Tuning a helical minibinder against a bacterial azoreductase

The starting design is a 68-residue minibinder that lays its second helix across a bacterial FMN-dependent NADPH-azoreductase. All structures and binding effects described here are computed rather than measured, so they may be mistaken.

Target sequence: MITVLFGGSRPEGNTAQLTKMALKGHDYEWFDLTQYRLNPVRDVRHDGSVITVYEDDYKKIIDKVLASDTVIFASPVYWYSLSASLKAFIDHWSETLMDPDYRDFKTKMSEKDFRLIIVGGDFPKVKAKPCITQMKYSLEFLGGTLSGYIIGTAEKPGDIKKDSYALDRAQEWQETLSRNE

Starting binder sequence: SGMTPAEQRELAMIKQTFAPPFLALAEEAVRVGPGGAKEIREKLYEILTKQAEALDDLEQKVLRRLRQ

Predicted structure:
């Protein structure tokens, strides 16, 4: 099963277009993170509090991620970084690591094919490479691996079609993504 | 590093491909001086982008191979 976590604000924008091209011919579930409530994470590890039930939509999303074979993160580049909604999802991993209902969290994350798609307008293949590194190290801390990424260049709606490099990489993913049941 | 001999050769080829454009840009920067700095920086990022595409493609091939 393939799950997409989409952090963009435009469901038909450049980032979404590139991601859907990479997934052509595959079945997938699509989570528009802007349609879910992801509360800011509080650091309560040292104050004696019990790490408790999530009071937002995080559980719905992480449970689907943990059931998936392939997870694709897709984000526009905002200020040379991942979108706030995608980062809020990632920040919740601190709580999941400590949650006794998720004792298998690291084991399940280590088994997954993780991929990242980002799109930006200001030389993103150079200036937004830290987004890739940030995801790589975040996954590695969990025992997972970033298996691939695509950095697309686009400013105006539809500009992603002009980035033949990104389009070619998306087409390669059509062939290299595992077929899911 | 976990790279195959073929992947190592590809890395070497990428390095050789981009050395001449960087040297040519450095020579142009000297000729145009401070008044051309913006244009030189844009050309630098254009070359860096092409290099990044080649290096990222190689890195992704390595990542995909190691995943299997």
């Amino acid at each position: 099963m393939i799950t997409v976590l989409f952090g963009g604000s435009r469901p038909e924008g450049n980032t979404a277009q590139l991601t859907k091209m990479a997934l052509k011919g595959h079945d997938y579930e699509w989570f528009d993170l802007t349609q879910y409530r992801l509360n800011p994470v509080r650091d309560v590890r040292h104050d004696g509090s019990v790490i408790t039930v999530y009071e937002d939509d995080y559980k719905k999303i992480i449970d689907k991620v943990l059931a998936s074979d392939t997870v694709i993160f897709a984000s526009p580049v905002y200020w040379y970084s991942l979108s706030a909604s995608l980062k809020a999802f990632i920040d919740h991993w601190s709580e999941t690591l400590m949650d006794p209902d998720y004792r298998d969290f690291k084991t399940k994350m280590s088994e997954k094919d993780f991929r990242l798609i980002i799109v930006g307008g200001d030389f993103p293949k150079v200036k937004a490479k830290p987004c890739i590194t940030q995801m790589k190290y975040s996954l590695e801390f969990l025992g997972g691996t970033l298996s691939g990424y695509i950095i697309g260049t686009a400013e105006k709606p539809g500009d992603i079609k002009k980035d033949s490099y990104a389009l070619d990489r998306a087409q390669e993913w059509q062939e290299t993504l595992s077929r899911n049941e | 590093s976990g790279m195959t001999p073929a992947e190592q050769r590809e890395l070497a080829m990428i390095k050789q491909t981009f050395a001449p454009p960087f040297l040519a840009l450095a020579e142009e920067a000297v000729r145009v001086g401070p008044g051309g700095a913006k244009e030189i920086r844009e050309k630098l990022y254009e070359i860096l982008t092409k290099q990044a595409e080649a290096l990222d493609d190689l890195e992704q091939k390595v990542l995909r191979r190691l995943r299997q």

At one end of the interface, binder residues Y45, E46 and L48 cover a largely hydrophobic patch formed by target F123, V126 and K127. In the middle, binder T49 and A52 rest against target K125, and an acidic stretch meets positive charge: binder E53 pairs with target K125, D56 and E59 with K129, and D57 with R169. Farther along, binder Q60 hydrogen bonds to the backbone of target Y149, while binder L63, R64 and R67 reach target S147, T176 and K112, respectively.

Each trial changes a binder residue in the running best, which begins as this design. Only a substitution that improves the prediction is carried forward.

1. Would Q51E tighten or loosen the grip on the target? Probably neither, by the prediction, so Q51 stays. This position lies on the binding helix, yet neither glutamine nor glutamate keeps a steady contact with the target. The added negative charge seems to have no partner to work with.

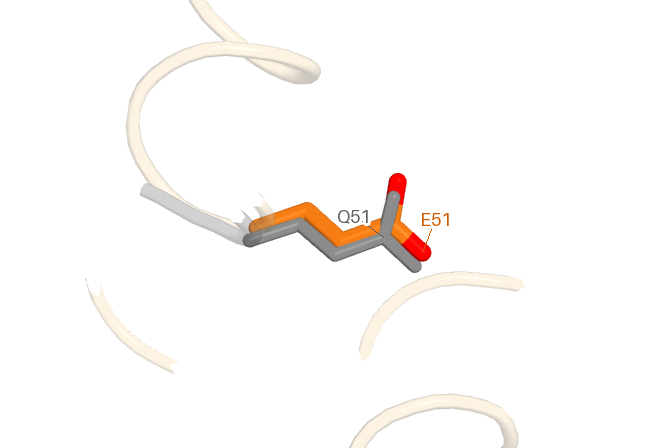
Close-up of Q51E, with the old side chain gray and the new one orange; target residues, blue in the close-ups, are too distant to appear here. Throughout, dashed lines are the polar contacts of just the one model drawn; only those that persist from model to model count as bonds in the text.

2. What is the expected effect of E42K on binding? It is expected to diminish binding greatly, and it is dropped. E42, on the second helix, only grazes target F123, and with lysine in its place the binder cannot be positioned on the target with confidence. So faint a contact does not explain the loss, though reversing a charge may be costly near a target surface rich in lysines.

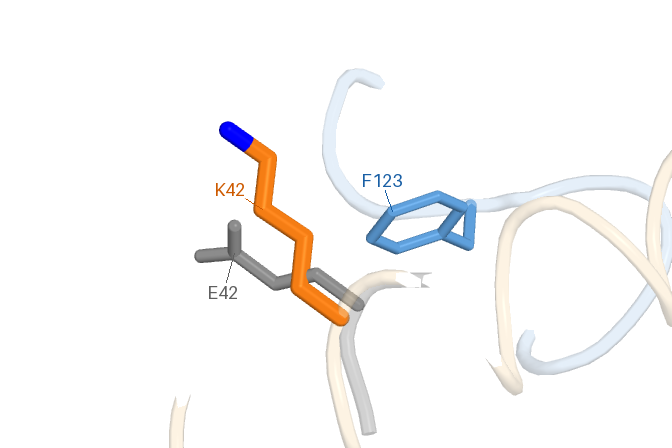
Close-up of E42K with target F123.

3. Suppose F22K is introduced: what happens to binding? Predicted binding increases, and K22 joins the running best. The position is on the first helix, where neither phenylalanine nor lysine touches the target steadily. Trading an aromatic ring for a charged, helix-friendly side chain might suit the binder's own fold, but the contacts offer no explanation.

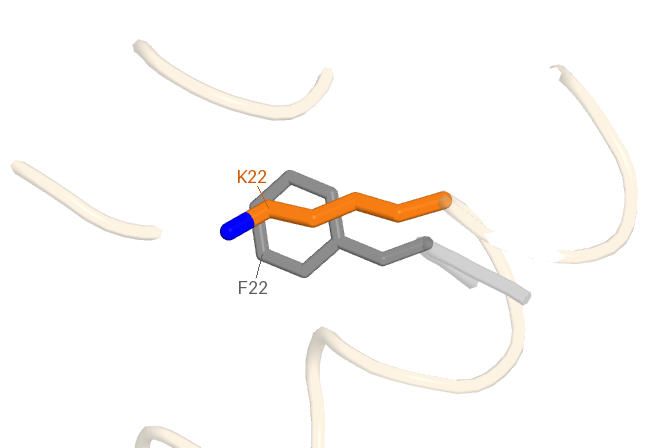
Close-up of F22K, with no target residue near enough to draw.

4. Would E46L strengthen or weaken the binder's hold? The modelled hold is about the same, so E46 remains. Glutamate at this second-helix position brushes target F123, whereas leucine settles against the ring. A hydrophobic side chain beside an aromatic one looks attractive, but here the closer packing brings no clear benefit.

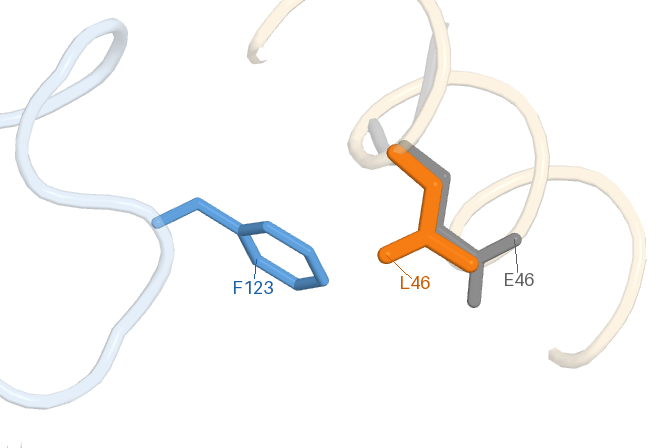
Close-up of E46L with target F123.

5. How is E53D expected to affect binding? It is expected to weaken binding sharply, and E53 is retained. In mid-interface, the glutamate lies against target K125 and Y165, forming a salt bridge with the lysine and a backbone hydrogen bond with the tyrosine. Aspartate keeps the packing and the salt bridge and avoids the like charge of target D163, but the hydrogen bond disappears. Binder D57 also loses its contacts with target Y165. New contacts from binder L48 to target V126 and from binder R64 to target E172 do not compensate. A side chain one carbon shorter may force the helix to sit differently to reach the same lysine.

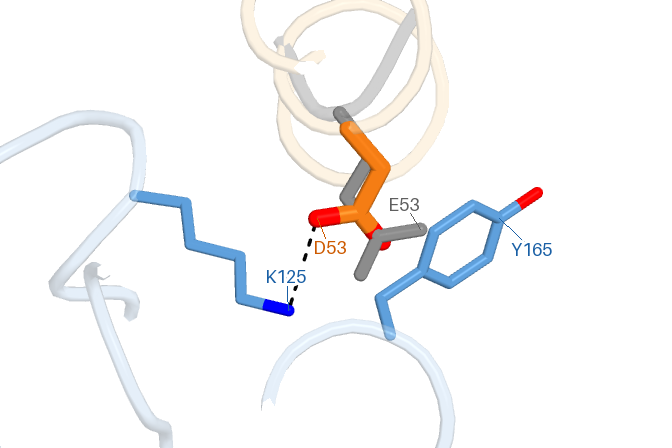
Close-up of E53D with target K125 and Y165.

6. If A52N goes in, what happens to binding? Computed binding increases, and N52 is carried forward alongside K22. Alanine simply rests against target K125, while asparagine hydrogen bonds to that residue's backbone. Elsewhere, binder L48 gains packing against target V126, and binder E59 gives up its salt bridge with target K129. The gain plausibly comes from a short amide finding a backbone partner to which a methyl group cannot hydrogen bond.

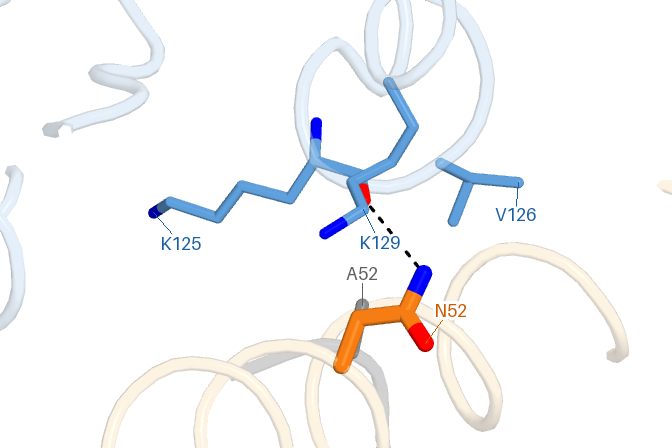
Close-up of A52N with target K125, V126 and K129.

7. Does E46V make the grip tighter or looser? Likely neither, as modelled, and the running best is unchanged. Glutamate now lies against target F123, and valine does the same. Taken with the leucine trial, this suggests that extra hydrophobicity at position 46 has little to offer.

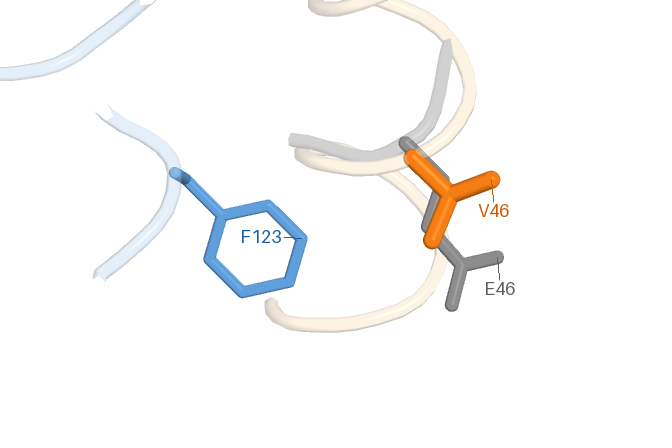
Close-up of E46V with target F123.

8. What effect should we expect from R67K? No appreciable effect on binding is expected, so R67 stays. Near the binder's C-terminus, arginine touches target S147 and hydrogen bonds to it. Lysine loses the packing but preserves the hydrogen bond and the positive charge, which may be why it serves about equally well.

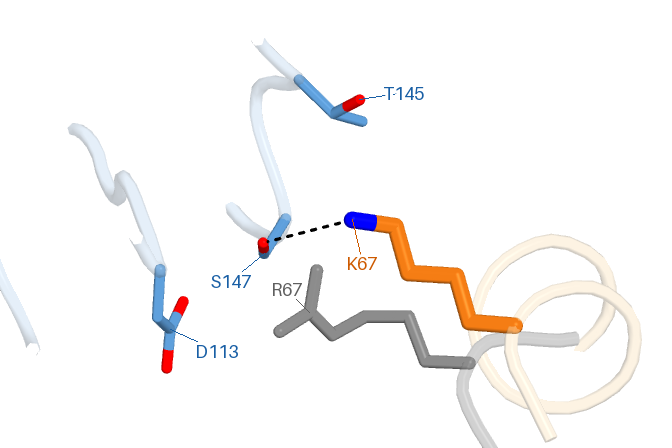
Close-up of R67K with target D113, T145 and S147.

9. With D57E in place, what becomes of binding? Predicted binding stays put, and D57 is kept. Aspartate contacts target Y165 and R169, hydrogen bonding to the first and forming a salt bridge with the second. The longer glutamate holds on to R169 but leaves Y165 and comes near the negative charge of target E172. Meanwhile, binder R67 gains a salt bridge with target D113. The preserved pairing with R169 may be what lets the design absorb these shifts.

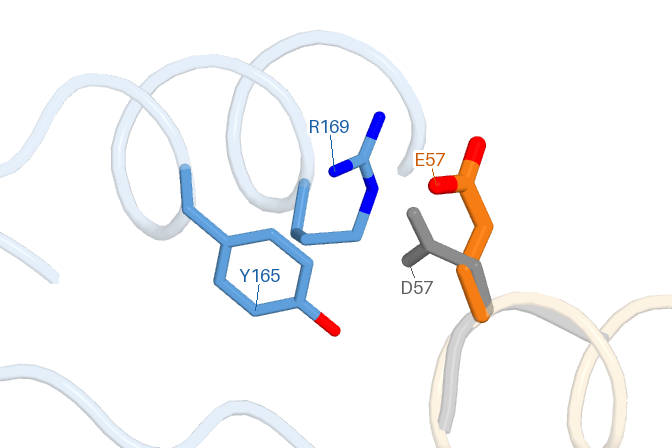
Close-up of D57E with target Y165 and R169.

10. Would E59R tighten or loosen the hold on the target? It loosens the predicted hold a great deal and is discarded. In the running best, E59 forms a salt bridge with target K136 and a hydrogen bond with target Y149. Arginine makes neither and merely leans on Y149, while binder D57 loses touch with target Y165. The likely trouble is that a positive side chain now faces the neighbourhood of target K129 and K136, where an acid is the natural partner.

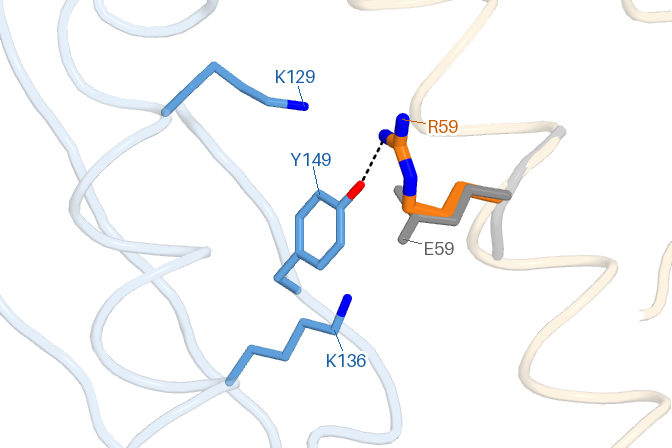
Close-up of E59R with target K129, K136 and Y149.

11. What is R9A expected to do to binding? It is expected to make little difference, and R9 remains. Neither the arginine nor the alanine at this first-helix position has a lasting contact with the target, so trimming the side chain takes nothing visible from the interface.

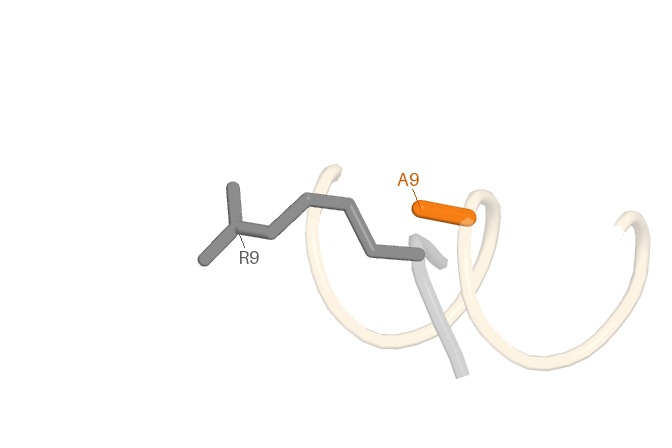
Close-up of R9A, with no target residue near enough to draw.

12. Suppose Q60N is made: how does binding respond? Modelled binding increases, and N60 joins K22 and N52 in the running best. Like glutamine, asparagine lies against target Y149 and hydrogen bonds to its backbone, but it also touches target G148. Binder L63 gains contact with target S147 and Y149. The shorter amide may draw the helix closer to this strand of the target. The design improves even though binder D57 parts from target Y165 and nears target E172, so the same lost contact is unlikely to explain the results of E53D and E59R by itself.

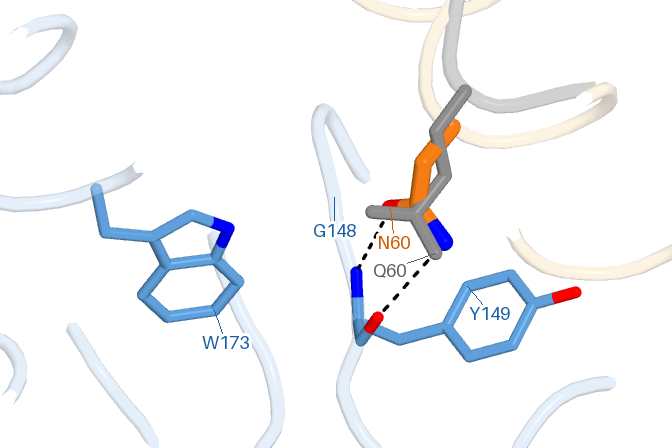
Close-up of Q60N with target G148, Y149 and W173.

13. Would D57I firm up or slacken the grip? The computed grip slackens markedly, so D57 stays. Isoleucine fits against target Y165 and R169 and removes the like-charge encounter with target E172, but it cannot form aspartate's salt bridge with R169. Backbone hydrogen bonds between binder E53 and target Y165, and between binder R67 and target K112, also vanish. Binder E59 regains target K129 and binder R67 meets target S147, without rescuing the design. Since glutamate is tolerated here and isoleucine is not, the negative charge appears to be what matters.

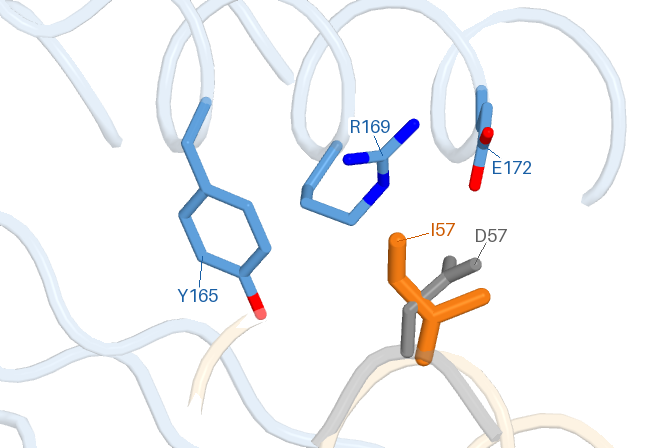
Close-up of D57I with target Y165, R169 and E172.

14. What change in binding is expected from R41Q? Binding is expected to fall steeply, and R41 is retained. Neither side chain at this second-helix position makes a steady contact with the target, so the interface does not account for the result. Arginine might support the binder's own structure, but that is only a guess.

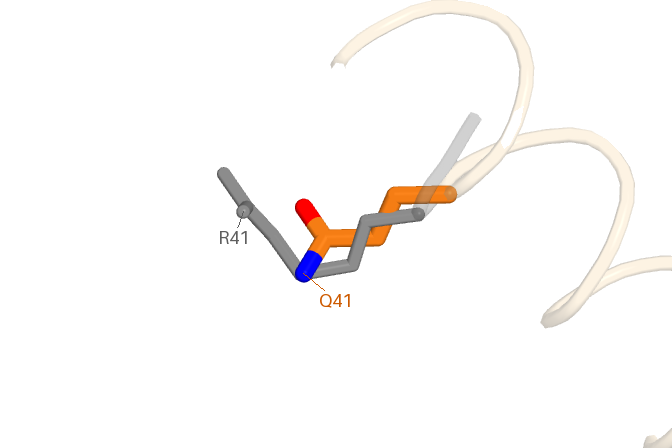
Close-up of R41Q, with no target residue near enough to draw.

15. What happens to binding once E53M is introduced? Predicted binding decreases by a wide margin, and the substitution is left behind. Methionine preserves the packing against target K125 and Y165 and the backbone hydrogen bond with Y165, and it puts no charge beside target D163. However, the salt bridge with K125 is gone, and binder Y45 slips off target V126. Aspartate keeps the charge without the reach, and methionine the reach without the charge, so the position seems to need both.

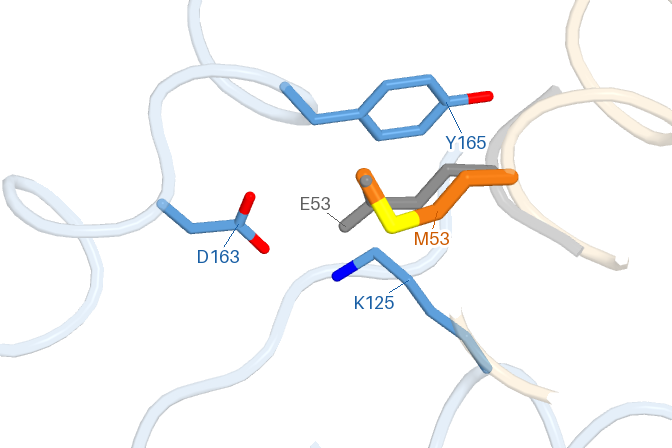
Close-up of E53M with target K125, D163 and Y165.

16. Is the grip tighter or looser with L48M? Neither, as far as the prediction can tell, and L48 stays. Leucine and methionine both rest against target V126 at the hydrophobic end of the interface. They are similar in size and both nonpolar, which is apparently enough for this contact.

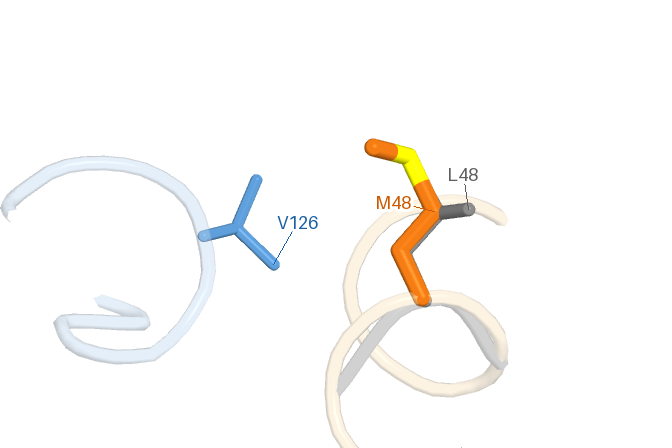
Close-up of L48M with target V126.

17. What is the expected effect of R67Y? Binding is expected to remain much the same, so R67 is kept. Arginine now hydrogen bonds to the backbone of target E111 and K112 and lies against target D113. Tyrosine trades those bonds for broader packing across target K112, D113 and S147. Binder D57 also returns to target Y165 and moves clear of E172, while binder R64 leaves target T176. With lysine tolerated too, this end of the helix seems to have several comparable ways to sit.

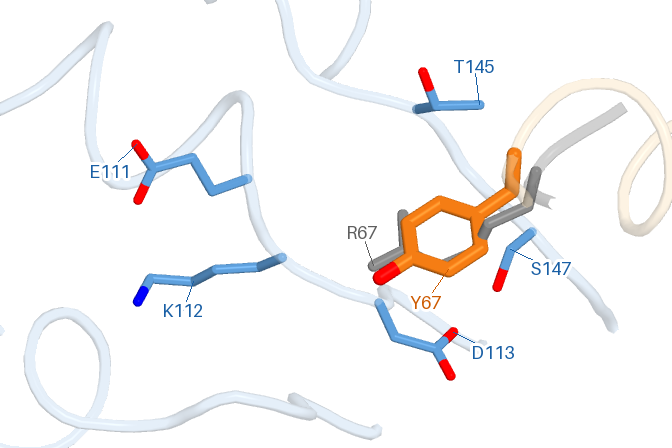
Close-up of R67Y with target E111, K112, D113, T145 and S147.

18. Would Y45L tighten or loosen the binder's grip? Most likely neither, in the prediction, and Y45 remains. Leucine reaches target F123, V126 and K127 just as tyrosine does, although binder L48 loses its contact with V126. The patch appears to call for hydrophobic bulk, with no particular need for a ring or a hydroxyl group.

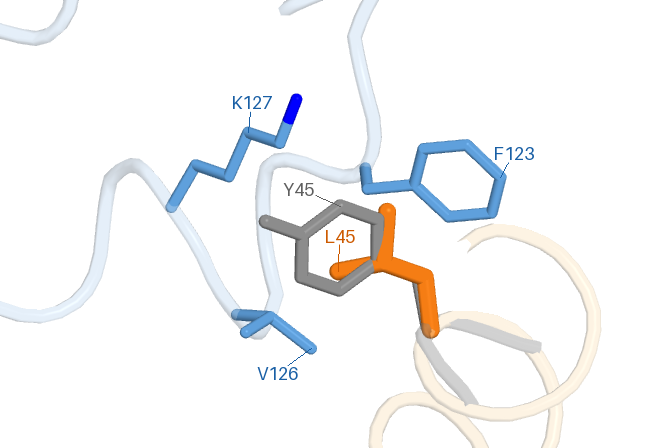
Close-up of Y45L with target F123, V126 and K127.

The best design overall carries F22K+A52N+Q60N. It is predicted to bind far better than the starting design, and its interface is modelled with confidence.

Final binder sequence: SGMTPAEQRELAMIKQTFAPPKLALAEEAVRVGPGGAKEIREKLYEILTKQNEALDDLENKVLRRLRQ

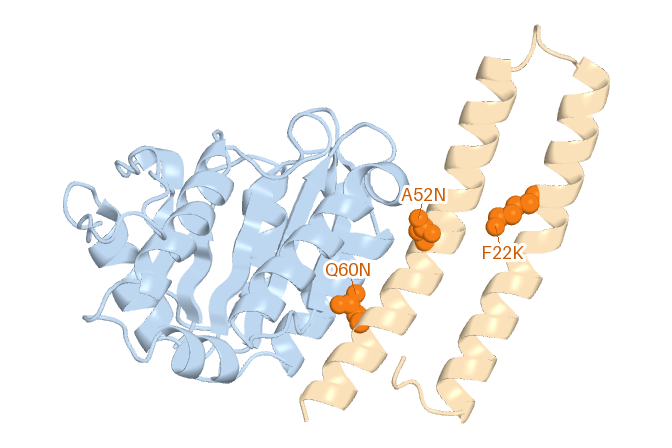
The whole final complex, with the target pale blue, the binder pale orange and the side chains of F22K+A52N+Q60N shown as orange spheres.

Against this target, the predictions favor a helix with an acidic middle. Binder position 53 does best with glutamate, which offers both reach and charge toward target K125. Position 57 takes either acid opposite target R169, and E59 suits target K136 and Y149. Binder D56 pairs with target K129, though no trial tests it. Around these acids, the short amide of asparagine is favored at binder positions 52 and 60, where it hydrogen bonds to the backbone of target K125 and Y149, respectively.

The ends of the interface look more forgiving. Binder positions 45 and 48 accept other sizeable hydrophobic side chains over the patch around target V126, while positions 46 and 67 tolerate varied chemistry without gain. The predictions argue against shortening or neutralizing binder E53, making D57 hydrophobic, and placing a positive charge at position 42 or 59. They also favor lysine over phenylalanine at binder position 22 and arginine over glutamine at 41, so a residue with no steady target contact should not be assumed free to change.